# Shaping a nanobody against the antiterminator Rof

The surface in question lay on Rof, a transcriptional antiterminator from Campylobacterales. It combined a helix carrying both acidic and small hydrophobic side chains, a neighboring stretch of strand, and a loop near the end of the chain.

Target sequence: MDKKYTPVPCAFYDEFEVAAVKGQICEIVYLENDVEKIIKSKIINLQTKDKEEFVILENNQKIRLDFIQLFNGESPKNKKYC

Starting nanobody: QVQLVESGGGLVQAGGSLRLSCAASGFTVGGRPTAWFRRAPGKEREFVAAIGKRRGHTFYTDSVKGRFTISRDHAKNTVSLQMNSLRPEDTAVYYCATYSLNSGGTYWGQGTRVTVSA

Computed backbone of the complex, before any changes:
Amino acid sequence: MDKKYTPVPCAFYDEFEVAAVKGQICEIVYLENDVEKIIKSKIINLQTKDKEEFVILENNQKIRLDFIQLFNGESPKNKKYC
Amino acid sequence: QVQLVESGGGLVQAGGSLRLSCAASGFTVGGRPTAWFRRAPGKEREFVAAIGKRRGHTFYTDSVKGRFTISRDHAKNTVSLQMNSLRPEDTAVYYCATYSLNSGGTYWGQGTRVTVSA
Repeated sequence: MDKKYTPVPCAFYDEFEVAAVKGQICEIVYLENDVEKIIKSKIINLQTKDKEEFVILENNQKIRLDFIQLFNGESPKNKKYC
Repeated sequence: QVQLVESGGGLVQAGGSLRLSCAASGFTVGGRPTAWFRRAPGKEREFVAAIGKRRGHTFYTDSVKGRFTISRDHAKNTVSLQMNSLRPEDTAVYYCATYSLNSGGTYWGQGTRVTVSA
């Protein structure tokens, strides 16, 4: 909530889109209130609201992309910026 | 209403080429990721290739890398799959797909049949 959104690398964003189309069960490591959490879920949507980007999971949970630490074991730090 | 219509399938000898086309309506191909899947006889659908929305990054399953190319045409609102160096194991019904932004489901085309003979 208090942290300003920092856009993720576009290659990282594209991974979420492809996973959603594939119907892939994904492992997502993310920060929630500075606590690291892990969830396994399909991504059912990607949403942009107020210039912030989110993944929407099967349980309708929203995760802002810049809180994601690992996606299927890959870090955004290893991804190409546009 | 979202619709996807595949075309370009047929019978081809191993080593040959085919170009599949997916005509989209109800959305723009630059506004959603679009993918190709295939279903071989007696098997589940498997992912083949995808193209991301605005920037058009492409992704391929390992068995088709270097042989298949996904592309899109914004003017025609189509996504294509150029299939080169075809092998008998590429024989399948090929489906175009995109995901629903509001319902979480995937929209599928009717499919186009590709048969690769030895």

Every structure and binding effect here was computed, and however reasonable they look, none was measured. Residues are numbered sequentially along each chain, not by an antibody scheme. Each candidate was built from the best design so far, the incumbent, and compared with it. The first incumbent, the starting nanobody, could not be placed reliably on Rof.

1. Y to F at position 99, in CDR3, left predicted affinity about the same. The ring, now without its hydroxyl, rested against Rof's V21, but there was no dependable earlier pose for comparison. The substitution was not kept.

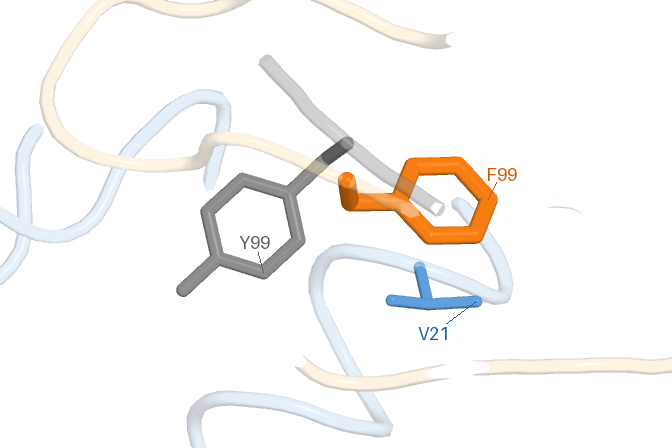
Y to F at position 99 beside Rof's V21, with the old binder laid onto the new pose, the old side chain gray, the new one orange and the target blue. Throughout, dashed lines are the polar contacts of just the one model drawn; a bond that most other predictions lack is treated as absent in the text.

2. A to I at position 35 in CDR1, with Y to T at position 99, was disfavored by the calculation. One site gained bulk and the other lost its ring, but neither design had a trustworthy pose to show which mattered.

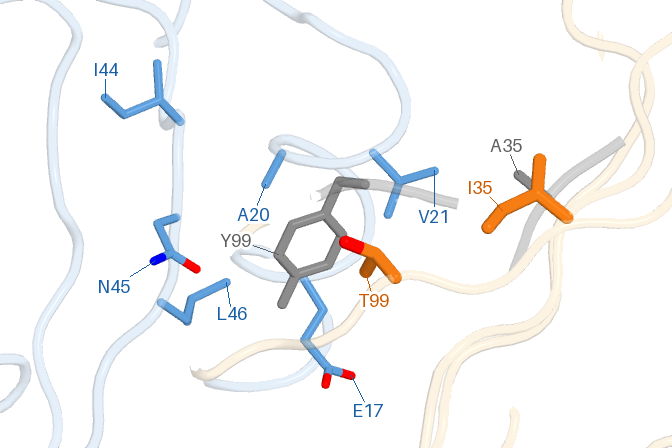
Y to T at position 99 and A to I at position 35, with Rof's A20, V21 and N45.

3. With G to Y at position 52 in CDR2 and T to V at position 106 in CDR3, the nanobody was predicted to bind worse. A ring in place of glycine may have crowded CDR2, although the placement was too uncertain to tell.

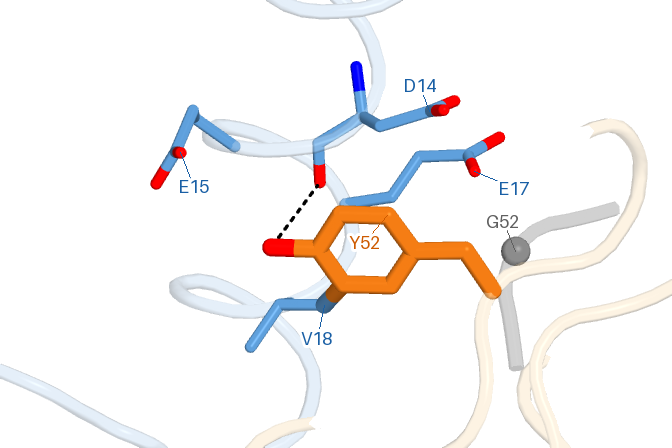
G to Y at position 52, with Rof's D14, E15, E17 and V18.

4. R to V at position 55 in CDR2 and G to V at position 104 in CDR3 came out roughly level in the prediction. Removing a charge and adding two branched side chains left the pose unresolved, and the incumbent stayed.

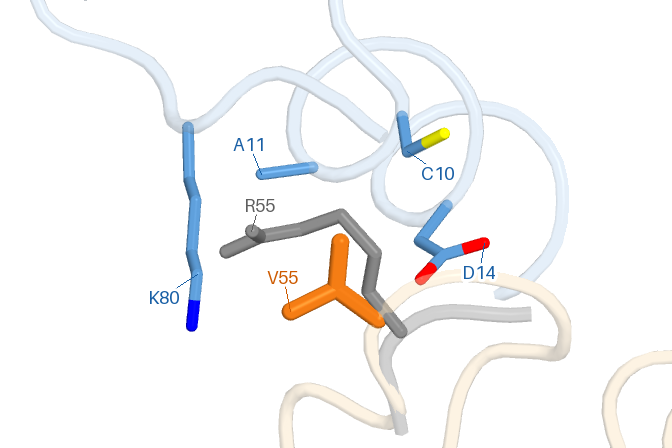
R to V at position 55, overlaid in the new pose near Rof's C10, A11, D14 and K80.

5. Predicted affinity was lower after P to K at position 33 in CDR1 and R to L at position 55. The pair moved a positive charge between loops and removed a rigid proline, with no reliable contacts to explain the decline.

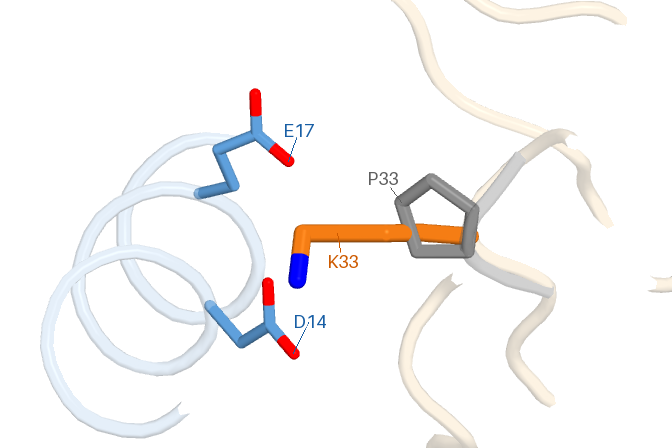
P to K at position 33, overlaid in the new pose near Rof's D14 and E17.

6. H to D at position 57 and F to L at position 59, both in CDR2, came out behind in the prediction. An added carboxylate might suit the acidic helix poorly, but without a settled pose that remained a guess.

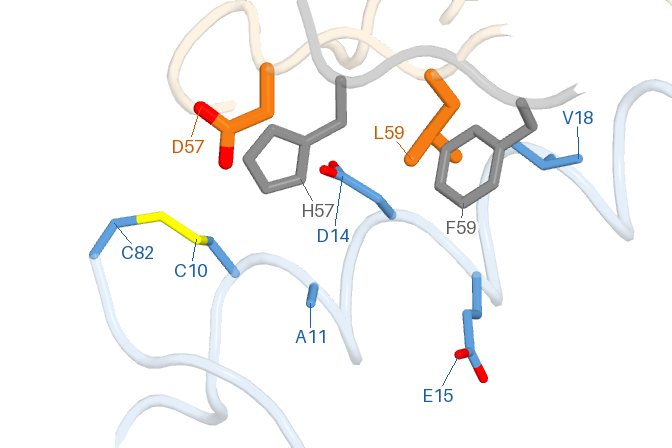
H to D at position 57 and F to L at position 59, with Rof's D14, E15 and V18.

7. L to G at position 101 and G to A at position 104, both in CDR3, made no real difference to predicted binding. G101 only grazed Rof's N45, and A104 found no consistent partner. The starting design remained the incumbent.

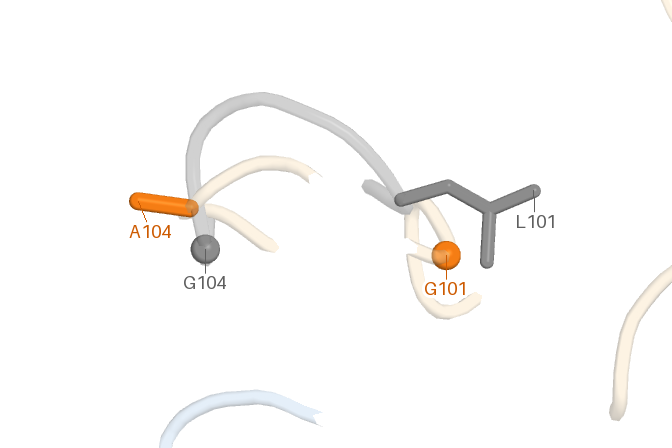
L to G at position 101 and G to A at position 104, overlaid in the new pose.

8. K to S at position 53, in CDR2, was favored by the calculation. Where the pose had been uncertain, the serine's backbone now hydrogen-bonded to Rof's D14 and E17, and its hydroxyl also bonded to E17. Lysine might seem the natural partner for these acids, but a short side chain probably let the backbone approach them. This candidate became the incumbent.

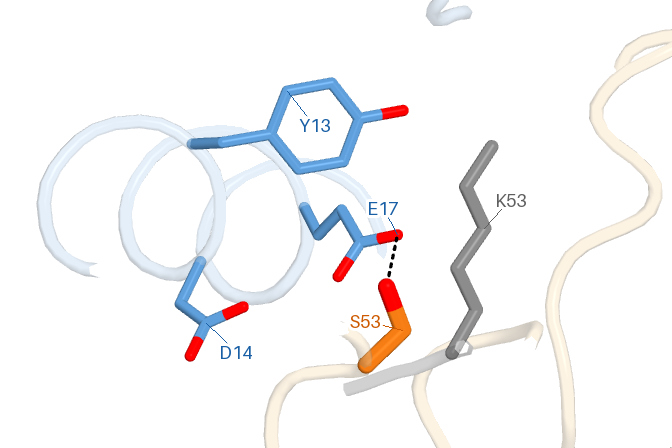
K to S at position 53, with Rof's Y13, D14 and E17.

9. R to Y at position 54 in CDR2, with L to P at position 101, was expected to give a weaker binder. The arginine had lain against Rof's C10 and Y13, formed a salt bridge with its E53 and offered a backbone hydrogen bond to its D14. Tyrosine kept only the Y13 contact, while proline gave up a backbone bond to Rof's N45. Either substitution could have been responsible.

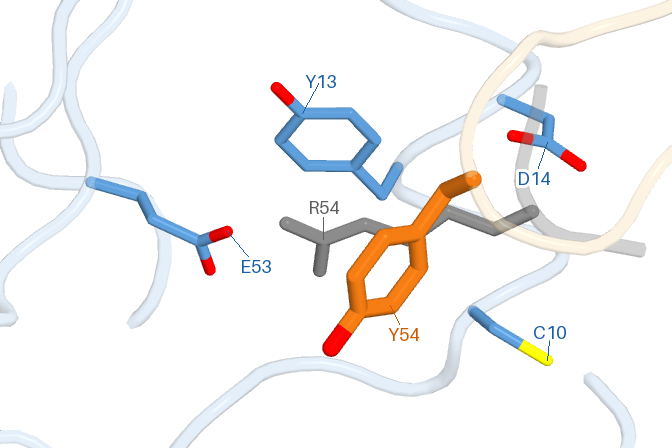
R to Y at position 54, with Rof's C10, Y13, D14 and E53.

10. Y to F at position 99 returned alongside S to T at position 103 in CDR3, and predicted affinity was higher. Phenylalanine lost the tyrosine's hydrogen bonds to the backbone of Rof's I44 and N45, but nestled against both residues as well as A20 and V21. T103 merely brushed N45. Elsewhere, the binder's L101 traded its bond to N45 for contact with Rof's L46, its A35 reached Rof's V21, and its R55 bonded to the backbone of Rof's Y81. Broader packing may have outweighed the lost bonds, and both substitutions were carried forward.

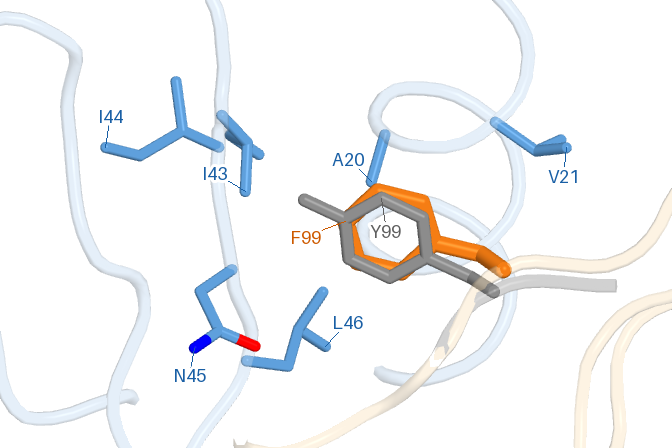
Y to F at position 99, with Rof's A20, V21, I44 and N45.

11. L to V at position 101 and T to M at position 106 came out ahead in the prediction. Valine preserved the contact with Rof's L46, and methionine settled against Rof's V21, which threonine had hardly reached. The binder's P33 and F37 also closed on V21 as A35 withdrew. Better burial of that hydrophobic side chain was a plausible reason, and the pair joined the incumbent.

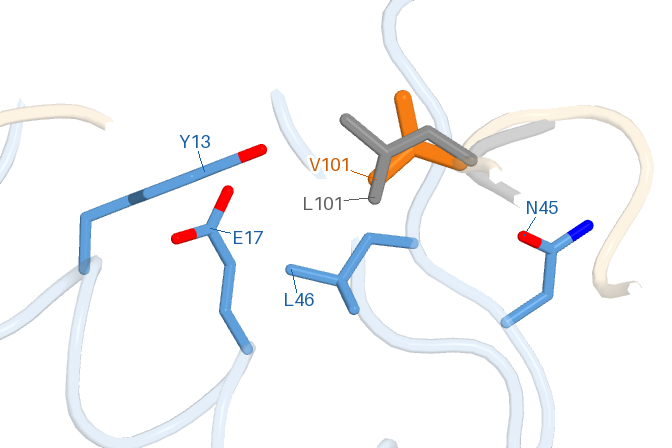
L to V at position 101, with Rof's Y13, E17, N45 and L46.

12. N to T at position 102 and G to T at position 104, both in CDR3, were strongly disfavored by the calculation. N102 had hydrogen-bonded to Rof's N45, L46 and T48, and the backbone of G104 to N45. All those bonds vanished, as did the contact between the binder's V101 and Rof's L46, while T104 leaned on Rof's I44. The threonines apparently dislodged the loop from the strand.

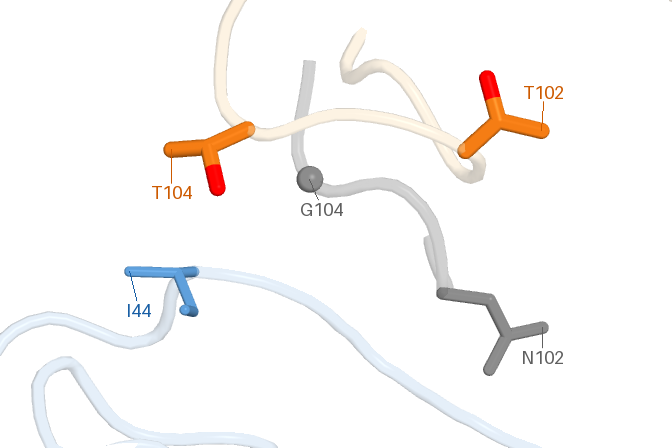
N to T at position 102 and G to T at position 104, overlaid in the new pose near Rof's I44.

13. The candidate with H to S at position 57 and N to G at position 102 was predicted to bind better. Serine retained histidine's contacts with Rof's D14 and added a side-chain hydrogen bond to it. Glycine lost the bond to Rof's T48 but held the backbone bonds to N45 and L46, suggesting that the main chain mattered most at position 102. Both substitutions were kept.

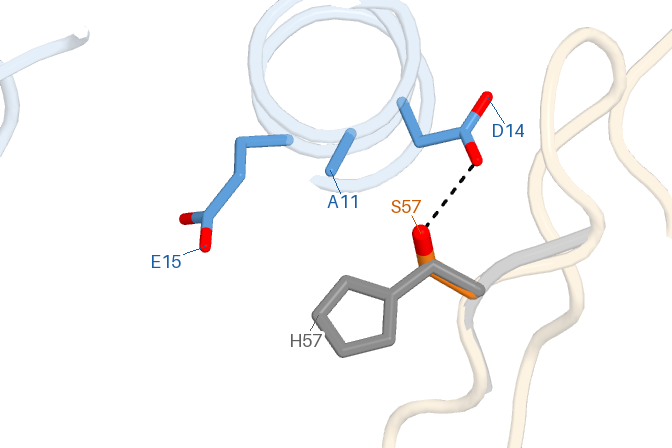
H to S at position 57, with Rof's A11, D14 and E15.

14. S to G at position 53 and G to P at position 102 lowered predicted affinity. Glycine maintained the backbone bonds to Rof's D14 and E17 but had no hydroxyl for E17. Proline, which lacks an amide hydrogen, lost the main-chain pairing with Rof's L46. Either missing bond could have contributed.

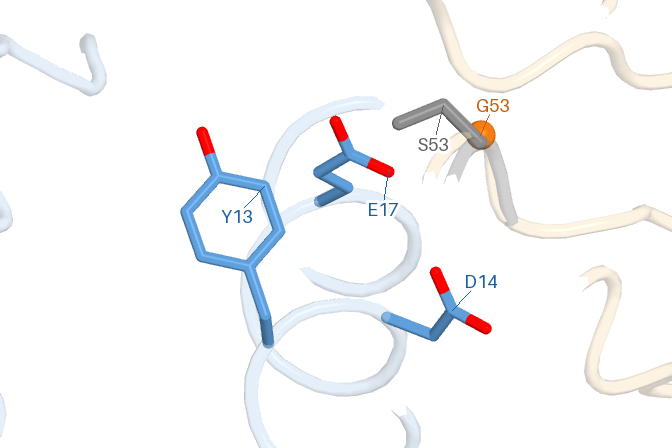
S to G at position 53, with Rof's Y13, D14 and E17.

15. P to E at position 33, with F to L at position 59, was expected to make a weaker binder. Glutamate touched Rof's E17 and V21 as proline had, but put a negative charge beside E17. Phenylalanine had covered Rof's D14, E15 and V18, whereas leucine met V18 and K22. Repulsion and reduced coverage of the helix were both plausible costs.

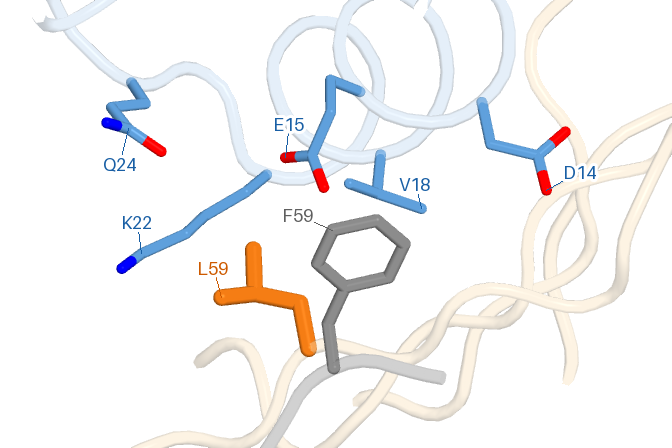
F to L at position 59, with Rof's D14, E15, V18 and K22.

16. After R to I at position 54 and T to N at position 103, predicted affinity was far lower. Isoleucine preserved the contacts with Rof's C10, Y13 and D14 but not the salt bridge to its E53, and the binder's R55 lost its bond to Rof's Y81. Position 103 still only skimmed Rof's N45, making the arginine's removal the likelier cause, though it was not tested alone.

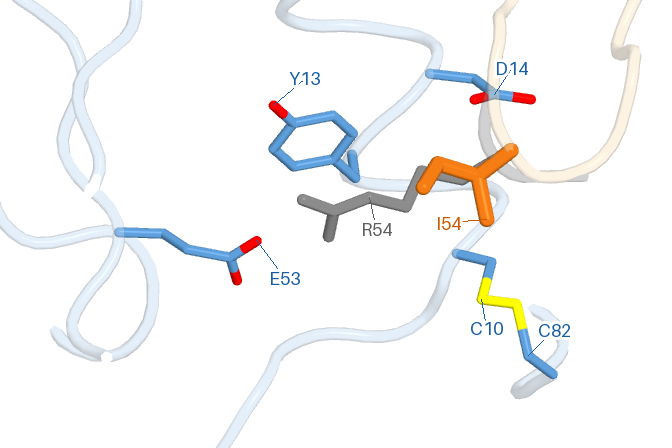
R to I at position 54, with Rof's C10, Y13, D14 and E53.

17. P to K at position 33 and R to Q at position 55 fell far behind in the prediction. Lysine kept proline's contacts and added Rof's V18. Glutamine stayed against Rof's C10 and A11 but lost the packing with K80 and the bond to Y81. Relieving the like-charge approach to K80 apparently did not make up for releasing that loop, for placing lysine against valines, or for both.

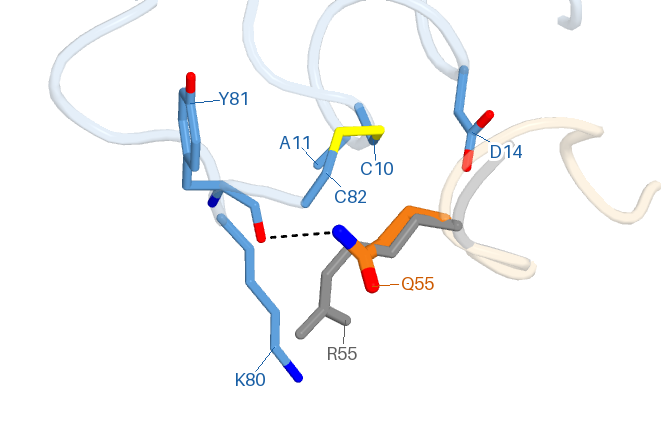
R to Q at position 55, with Rof's C10, A11, K80 and Y81.

18. G to L at position 52, with M to I at position 106, was predicted to bind much worse. Leucine pressed against Rof's D14, E17 and V18, which glycine had only grazed, and the binder's S53 lost its backbone bond to D14, though R55 gained a salt bridge there. Isoleucine scarcely reached Rof's V21, and the binder's F37 and A50 came away from V21 and V18, respectively. The added bulk may have wedged the surfaces apart.

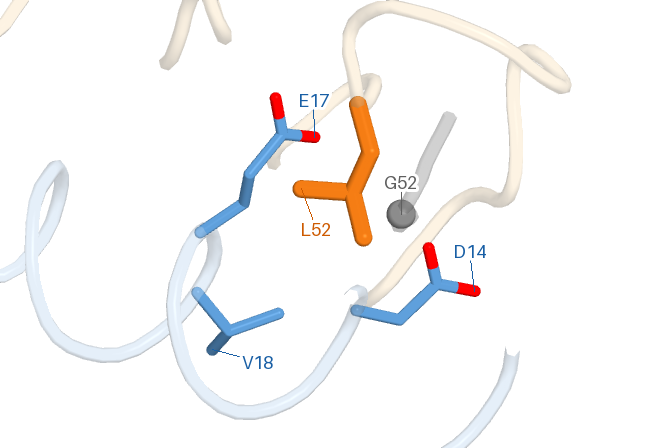
G to L at position 52, with Rof's D14, E17 and V18.

Candidate 13 was the best overall, with a confidently modelled interface and a predicted affinity far above the start. It carried S53, S57, F99, V101, G102, T103 and M106.

Final nanobody: QVQLVESGGGLVQAGGSLRLSCAASGFTVGGRPTAWFRRAPGKEREFVAAIGSRRGSTFYTDSVKGRFTISRDHAKNTVSLQMNSLRPEDTAVYYCATFSVGTGGMYWGQGTRVTVSA

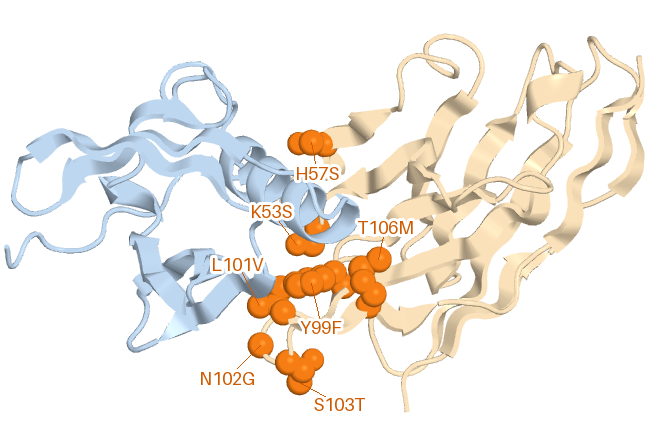
The final complex, with Rof pale blue, the nanobody pale orange and the side chains that differ from the start as orange spheres.

At Rof's acidic D14 and E17, the predictions favored a close-fitting CDR2 that offered backbone hydrogen bonds, with glycine at position 52 and serines at 53 and 57. Only the gain at 53 was isolated by a single substitution. The favored designs also kept arginine at 54 to reach Rof's E53, arginine at 55 to reach its terminal loop, and an aromatic ring at 59 across the helix.

Around Rof's V21, the calculation preferred hydrophobic cover from the binder's P33, F37, F99 and M106. Along Rof's N45 and L46, it favored a compact hydrophobic residue at binder position 101 and a backbone free to pair at 102, where glycine sufficed.

The choices to avoid, all inferred from paired substitutions, were bulk at binder position 52, charge at 33, loss of either arginine from the established interface, a smaller side chain at 59, and proline or threonine that disturbed the pairing of CDR3 with the strand.